The target is tRNA (guanine-N(7)-)-methyltransferase from Mesomycoplasma hyopneumoniae.

Target sequence: MRLRNIPDALERIQNQNLLVKTPWNIDDSWIIEIGMGKGKMISQLAFDNPNKNFLGVEKYPSAAVKSIKYVKKYNLSNFFILISDAKDLLDQIKGKANTIWLTFPDPWPKNRHYKRRLTYKDFLKIYANLLVKDGILKLKTDNLKFFEFSIESLKENGWKITYQTNDLHNSLVNSSNIKTTYEEKWVNLNYKIHYLEAIFI

Starting antibody Fv, with VH and VL each numbered sequentially: VH: QVQLVQSGAEVKKPGSSVKVSCKASGGDDDNSYIIWVRQAPGQGLEWMGRINTFNGITNYAQKFQGRVTITADKSTTTAYMELSSLRSEDTAVYYCARQDIQKPPTGPDDWGQGTLVTVSS VL: DIQMTQSPSTLSASVGDRVTITCRASQSISSYLAWYQQKPGKAPKLLIYKASKLQSGVPSRFSGSGSGTEFTLTISSLQPDDFATYYCQQLYALPFTFGQGTKLEIK

All structures and changes in binding described here are computed predictions, and none has been checked by measurement.

## Step 1: VL positions 50 and 96

Swapping K to G at VL position 50 and F to Y at VL position 96 scores far below the starting design, which remains the reference.

In the reference, VL K50 in CDR-L2 forms a salt bridge with target D28, and VL F96 in CDR-L3 rests against target P50 and N51. Glycine cannot make that bridge, and tyrosine adds a hydroxyl that may be hard to accommodate. The variant has no reliable pose, so either swap could be responsible.

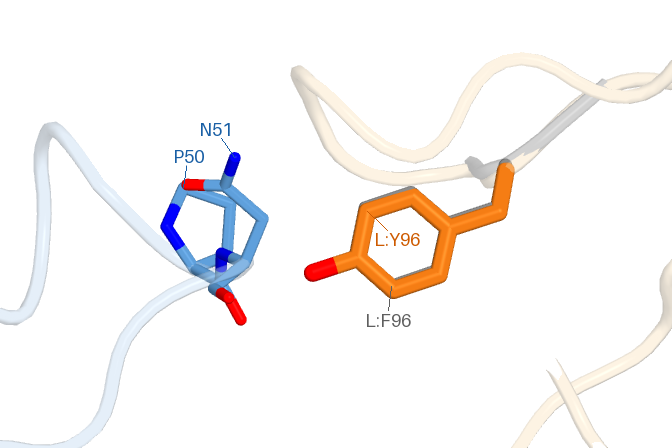
VL F96Y near target P50 and N51, with the variant laid onto the earlier pose; the old side chain is gray, the new one orange and target residues blue. Dashes in these pictures mark polar contacts in a single prediction; only those that persist from model to model count as bonds in the text.

## Step 2: VH positions 59 and 104

The combination of N to G at VH position 59 and P to Y at VH position 104 is computed to be strongly unfavorable and is dropped.

VH N59 in CDR-H2 hydrogen bonds to target S77 and the backbone of target N75, and glycine has no side chain to do either. VH P104 in CDR-H3 only grazes target D27, but a tyrosine there needs much more room. The complex cannot be modelled with confidence, so both explanations are inferences.

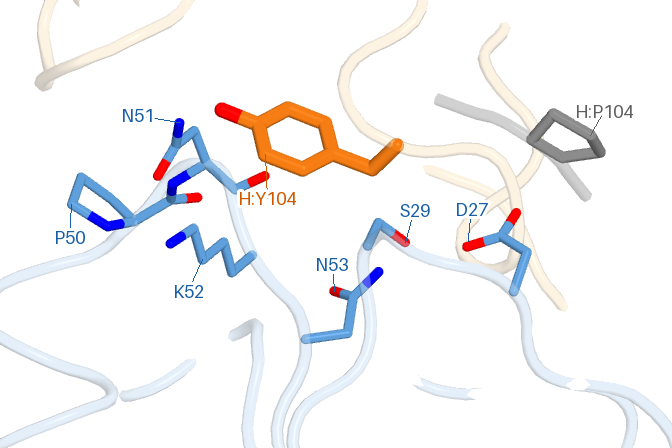
VH P104Y, laid onto the earlier pose, with target D27, S29 and P50 to N53.

## Step 3: VH positions 103 and 104

With K to S at VH position 103 and P to S at VH position 104, the design scores above the reference and replaces it.

Both old residues only brush target D27. VH S103 does the same, but VH S104 forms a backbone hydrogen bond to D27, and nearby VH Q102 gains one to that residue's backbone. VH P105 loses its contact with target S29. Replacing proline frees a backbone NH and relaxes the loop, which may let CDR-H3 settle against the target, though the two serines are not tested separately.

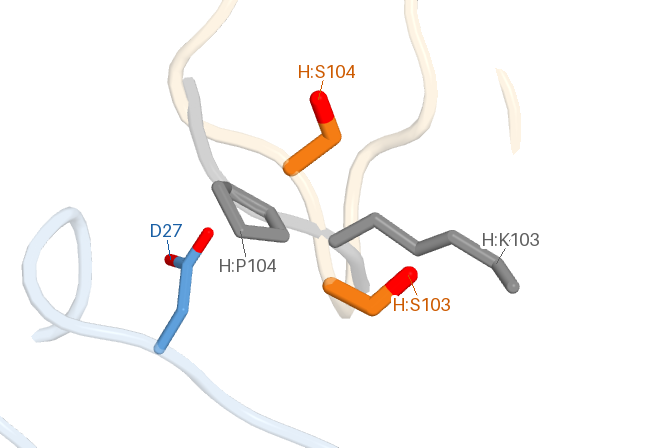
VH K103S and P104S beside target D27.

## Step 4: VH positions 30 and 103

Changing D to E at VH position 30 and S to Y at VH position 103 scores about level with the reference, so neither swap is kept.

VH position 30 in CDR-H1 skims target K21 with either acid. VH Y103 lies against target N25 and D27 and hydrogen bonds to N25. VH Q102 and S104 gain hydrogen bonds to target W30 and N53 respectively, while VH N55 loses its bond to the backbone of target S77. Added contacts do not necessarily improve predicted binding.

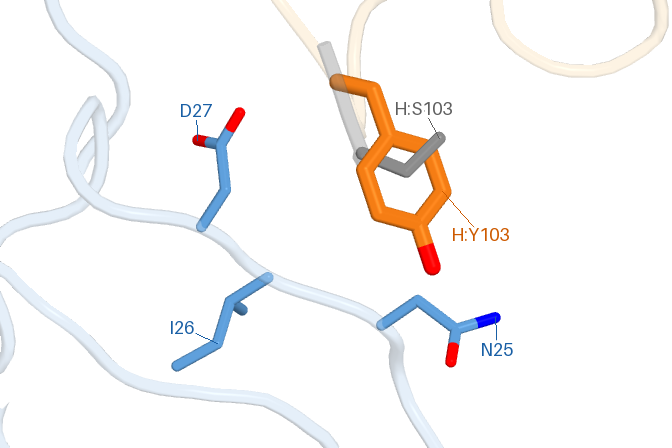
VH S103Y with target N25, I26 and D27.

## Step 5: VH position 104 and VL position 94

Next come S to Y at VH position 104 and L to I at VL position 94. The pair scores far below the reference and is discarded.

VH Y104 keeps the backbone hydrogen bond to target D27 and also leans on that residue, while VL I94 meets target P50 as leucine did. Elsewhere, the backbone bonds from VH N55 to target S77 and from VH Q102 to target D27 disappear. These changes do not fully explain so large a drop. Both variants carrying VH Y104 fare badly, which suggests that bulk is unwelcome there, but each has a second swap.

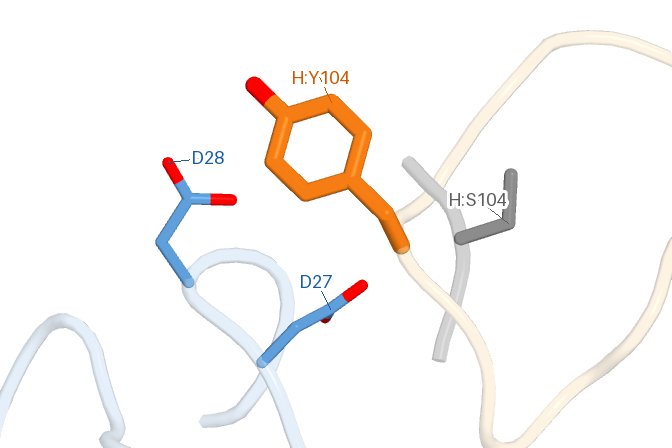
VH S104Y beside target D27 and D28.

## Step 6: VL positions 92 and 96

The reference stays in place after Y to D at VL position 92 and F to L at VL position 96, which are computed to be highly unfavorable together.

Both positions face target P50 and N51, VL Y92 loosely and VL F96 closely. Leucine gives up the flat ring that can cover a proline, and aspartate brings a charge with no evident partner. The pose becomes uncertain, leaving the cause open, although this is another poor result for a variant lacking VL F96.

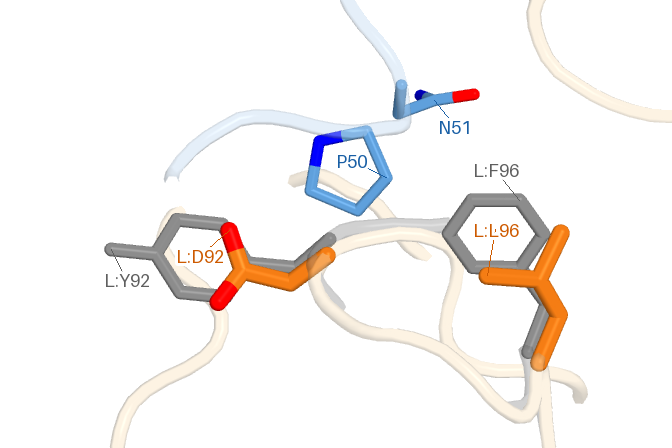
VL F96L and Y92D next to target P50 and N51.

## Step 7: VH positions 52 and 55

A variant with N to A at VH position 52 and N to D at VH position 55 scores far below the reference and is set aside.

Both CDR-H2 asparagines hydrogen bond to the backbone of target S77, and VH N55 also touches target N17. Alanine has no polar side chain, and aspartate normally accepts hydrogen bonds without donating them. No dependable pose emerges, but disruption of the bonding around target S77 is a plausible cause.

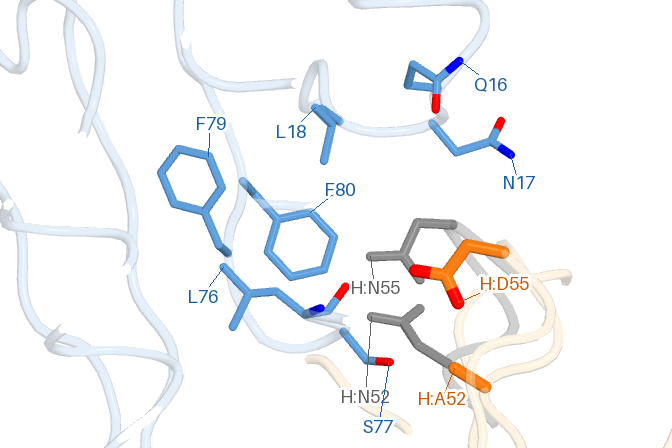
VH N52A and N55D among target residues including N17, L76, S77 and F80.

## Step 8: VH positions 57 and 103

Introducing I to F at VH position 57 and S to F at VH position 103 is computed to be unfavorable, and the reference is unchanged.

VH I57 in CDR-H2 covers target N75, L76 and S77. Phenylalanine keeps these contacts and reaches target V71, while VH F103 meets target N25. However, three hydrogen bonds involving backbone atoms go: VH N55 to target S77, VH I101 to target W30, and VH Q102 to target D27. The larger rings may gain surface at the expense of the neighboring fit.

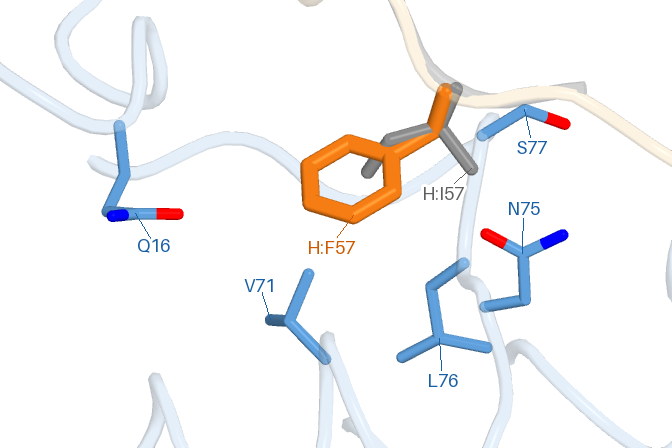
VH I57F with target Q16, V71, N75, L76 and S77.

## Step 9: VH positions 57 and 102

Here the swaps are I to V at VH position 57 and Q to G at VH position 102. They score far below the reference and are not retained.

Valine offers less surface to target N75 through S77. Glycine removes the side chain that lay along target W24 and N25, and may loosen CDR-H3. With no trustworthy model of this complex, the two effects cannot be told apart.

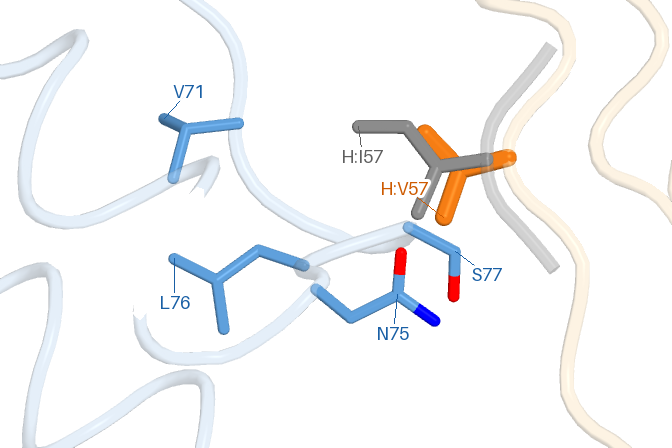
VH I57V near target V71, N75, L76 and S77.

## Step 10: VH positions 33 and 55

Swapping Y to R at VH position 33 and N to G at VH position 55 is computed to be very unfavorable, so the reference holds.

VH R33 in CDR-H1 preserves the tyrosine's hydrogen bonds to target N53 and the S77 backbone, but not its packing against S77. VH G55 loses its bond to target S77 and hardly reaches target N17. VH R50 also lets go of the target P50 backbone, and VH F54 leaves target L19 and W24. New contacts from VH Q102 and P105 apparently cannot offset this loosening of CDR-H2.

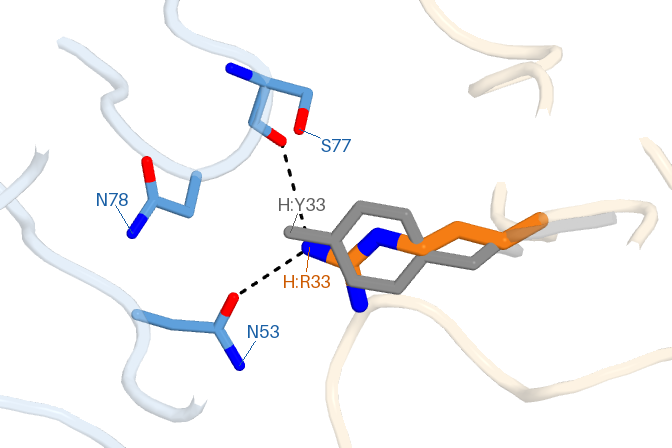
VH Y33R with target N53, S77 and N78.

## Step 11: VH position 102 and VL position 94

The design with Q to F at VH position 102 and L to Y at VL position 94 scores above the reference, and both swaps are carried forward.

VH F102 keeps the glutamine's contacts with target W24 and N25 and its backbone bond to target D27. VL Y94 still sits against target P50. Nearby, VH I101 shifts its packing from target W30 to W24, while VH N31 leaves target W24 and VL F96 leaves target N51. Aromatic rings generally pair well with tryptophan and proline, so either swap may improve an existing contact.

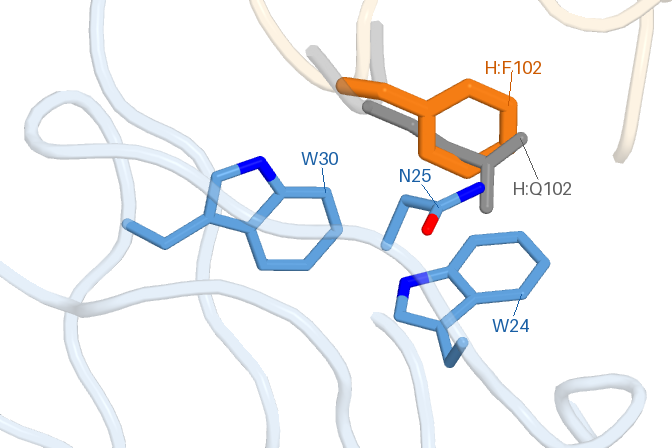
VH Q102F with target W24, N25 and W30.

## Step 12: VH position 99 and VL position 92

Changing Q to S at VH position 99 and Y to K at VL position 92 is computed to be favorable, making this the new reference.

VH position 99 has no persistent target contact before or after. VL K92 lightly touches target P50 and N51, where tyrosine reached only P50, and forms no salt bridge. The backbone hydrogen bond to target W30 passes from VH I101 to F102, and VH P105 now meets target N51. The swapped residues' own contacts explain little, so the gain may come from a repositioned CDR-H3.

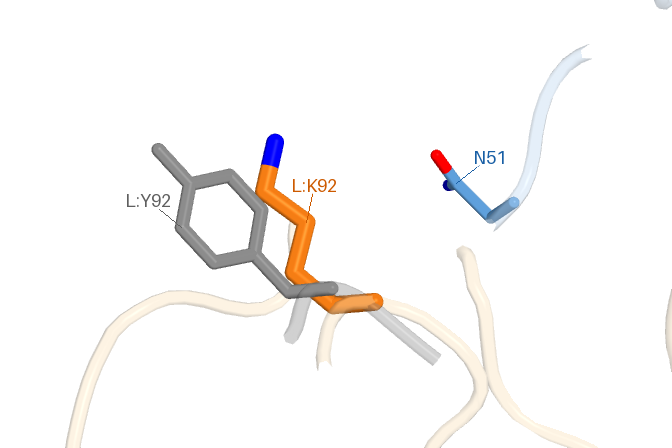
VL Y92K near target N51.

## Step 13: VH positions 102 and 106

With F to P at VH position 102 and T to S at VH position 106, the variant scores below the reference and is rejected.

VH P102 still touches target N25 but loses target W24 and the backbone bond to target W30. VH I101 also leaves target W24, while VH P105 gains target S29. VH position 106 stays clear of the target. Proline, lacking both an aromatic ring and a backbone NH, is the likelier cause.

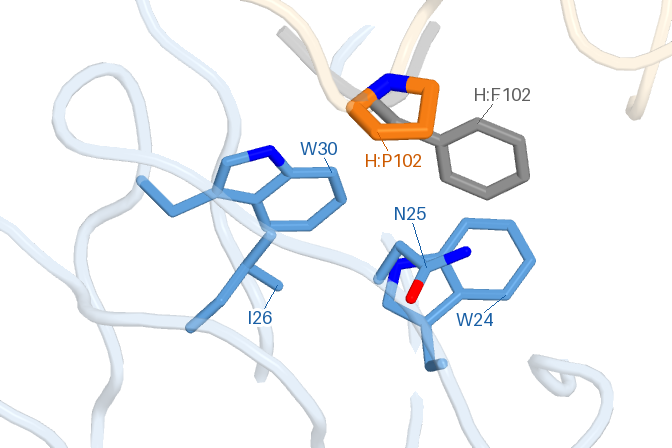
VH F102P with target W24, N25, I26 and W30.

## Step 14: VH position 106 and VL position 31

Pairing T to S at VH position 106 with S to N at VL position 31 is computed to be roughly neutral, and neither is adopted.

Neither position, in CDR-H3 and CDR-L1 respectively, has a lasting target contact. VH F102 regains a backbone bond to target D27 without evident benefit. The result supports the inference that proline caused the drop in step 13.

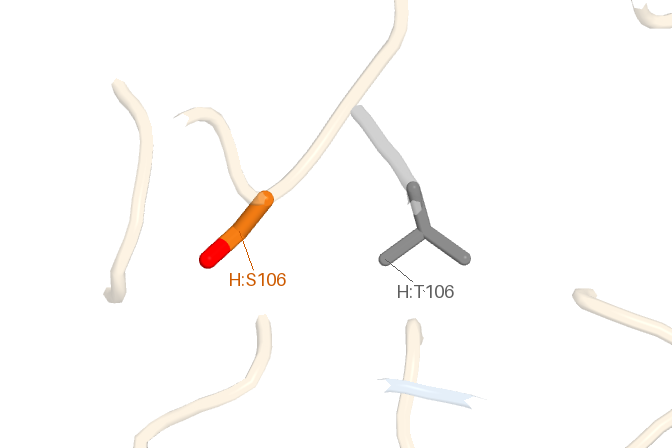
VH T106S, with the old binder laid onto the new pose and no target residue close enough to draw.

## Step 15: VH positions 100 and 106

The swaps D to S at VH position 100 and T to S at VH position 106 score about the same as the reference, which is retained.

Neither CDR-H3 position engages the target steadily, before or after. The charge at VH position 100 therefore appears dispensable in this setting.

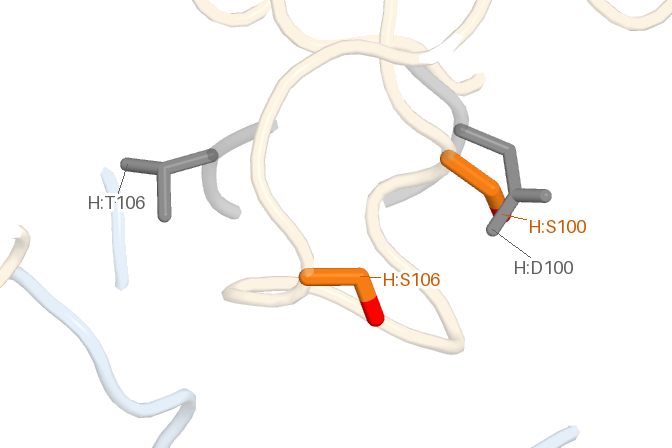
VH D100S and T106S, with no target residue close enough to draw.

## The resulting design

The best design is the reference from step 12, which scores far above the start and has a confidently modelled interface. It carries S99, F102, S103 and S104 in VH, and K92 and Y94 in VL.

Final sequences: VH: QVQLVQSGAEVKKPGSSVKVSCKASGGDDDNSYIIWVRQAPGQGLEWMGRINTFNGITNYAQKFQGRVTITADKSTTTAYMELSSLRSEDTAVYYCARSDIFSSPTGPDDWGQGTLVTVSS VL: DIQMTQSPSTLSASVGDRVTITCRASQSISSYLAWYQQKPGKAPKLLIYKASKLQSGVPSRFSGSGSGTEFTLTISSLQPDDFATYYCQQLKAYPFTFGQGTKLEIK

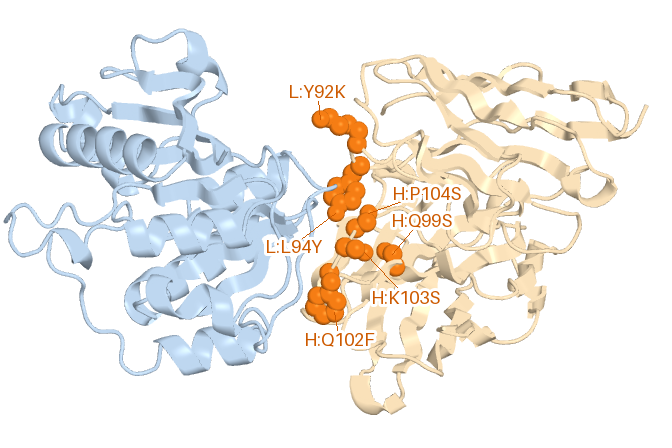
The whole final complex, with the target pale blue, the binder pale orange and side chains that differ from the start as orange spheres.

## What the predictions favor

Around target S77, the predictions favor keeping the hydrogen bonding side chains of VH Y33, R50, N52, N55 and N59, with the medium-sized hydrophobic VH I57 alongside. Target W24 and F80 suit nonpolar partners: VH F54 and I101 meet both, and VH F102 adds a ring against W24.

CDR-H3 does well with small serines at VH positions 103 and 104, and in the final model its backbone bonds to target S29, W30 and N53. Target P50 suits the aromatic VL Y94 and F96, target N51 bonds to the backbone of VL L91, and target D28 pairs with the positive VL K50.

The predictions argue against removing these polar anchors, replacing VL F96, resizing VH I57, or placing glycine or proline at VH position 102 or tyrosine at VH position 104. Because every swap comes paired with another, these preferences are inferences. Modest swaps at VH positions 30, 100 and 106 and VL position 31 appear to offer little either way.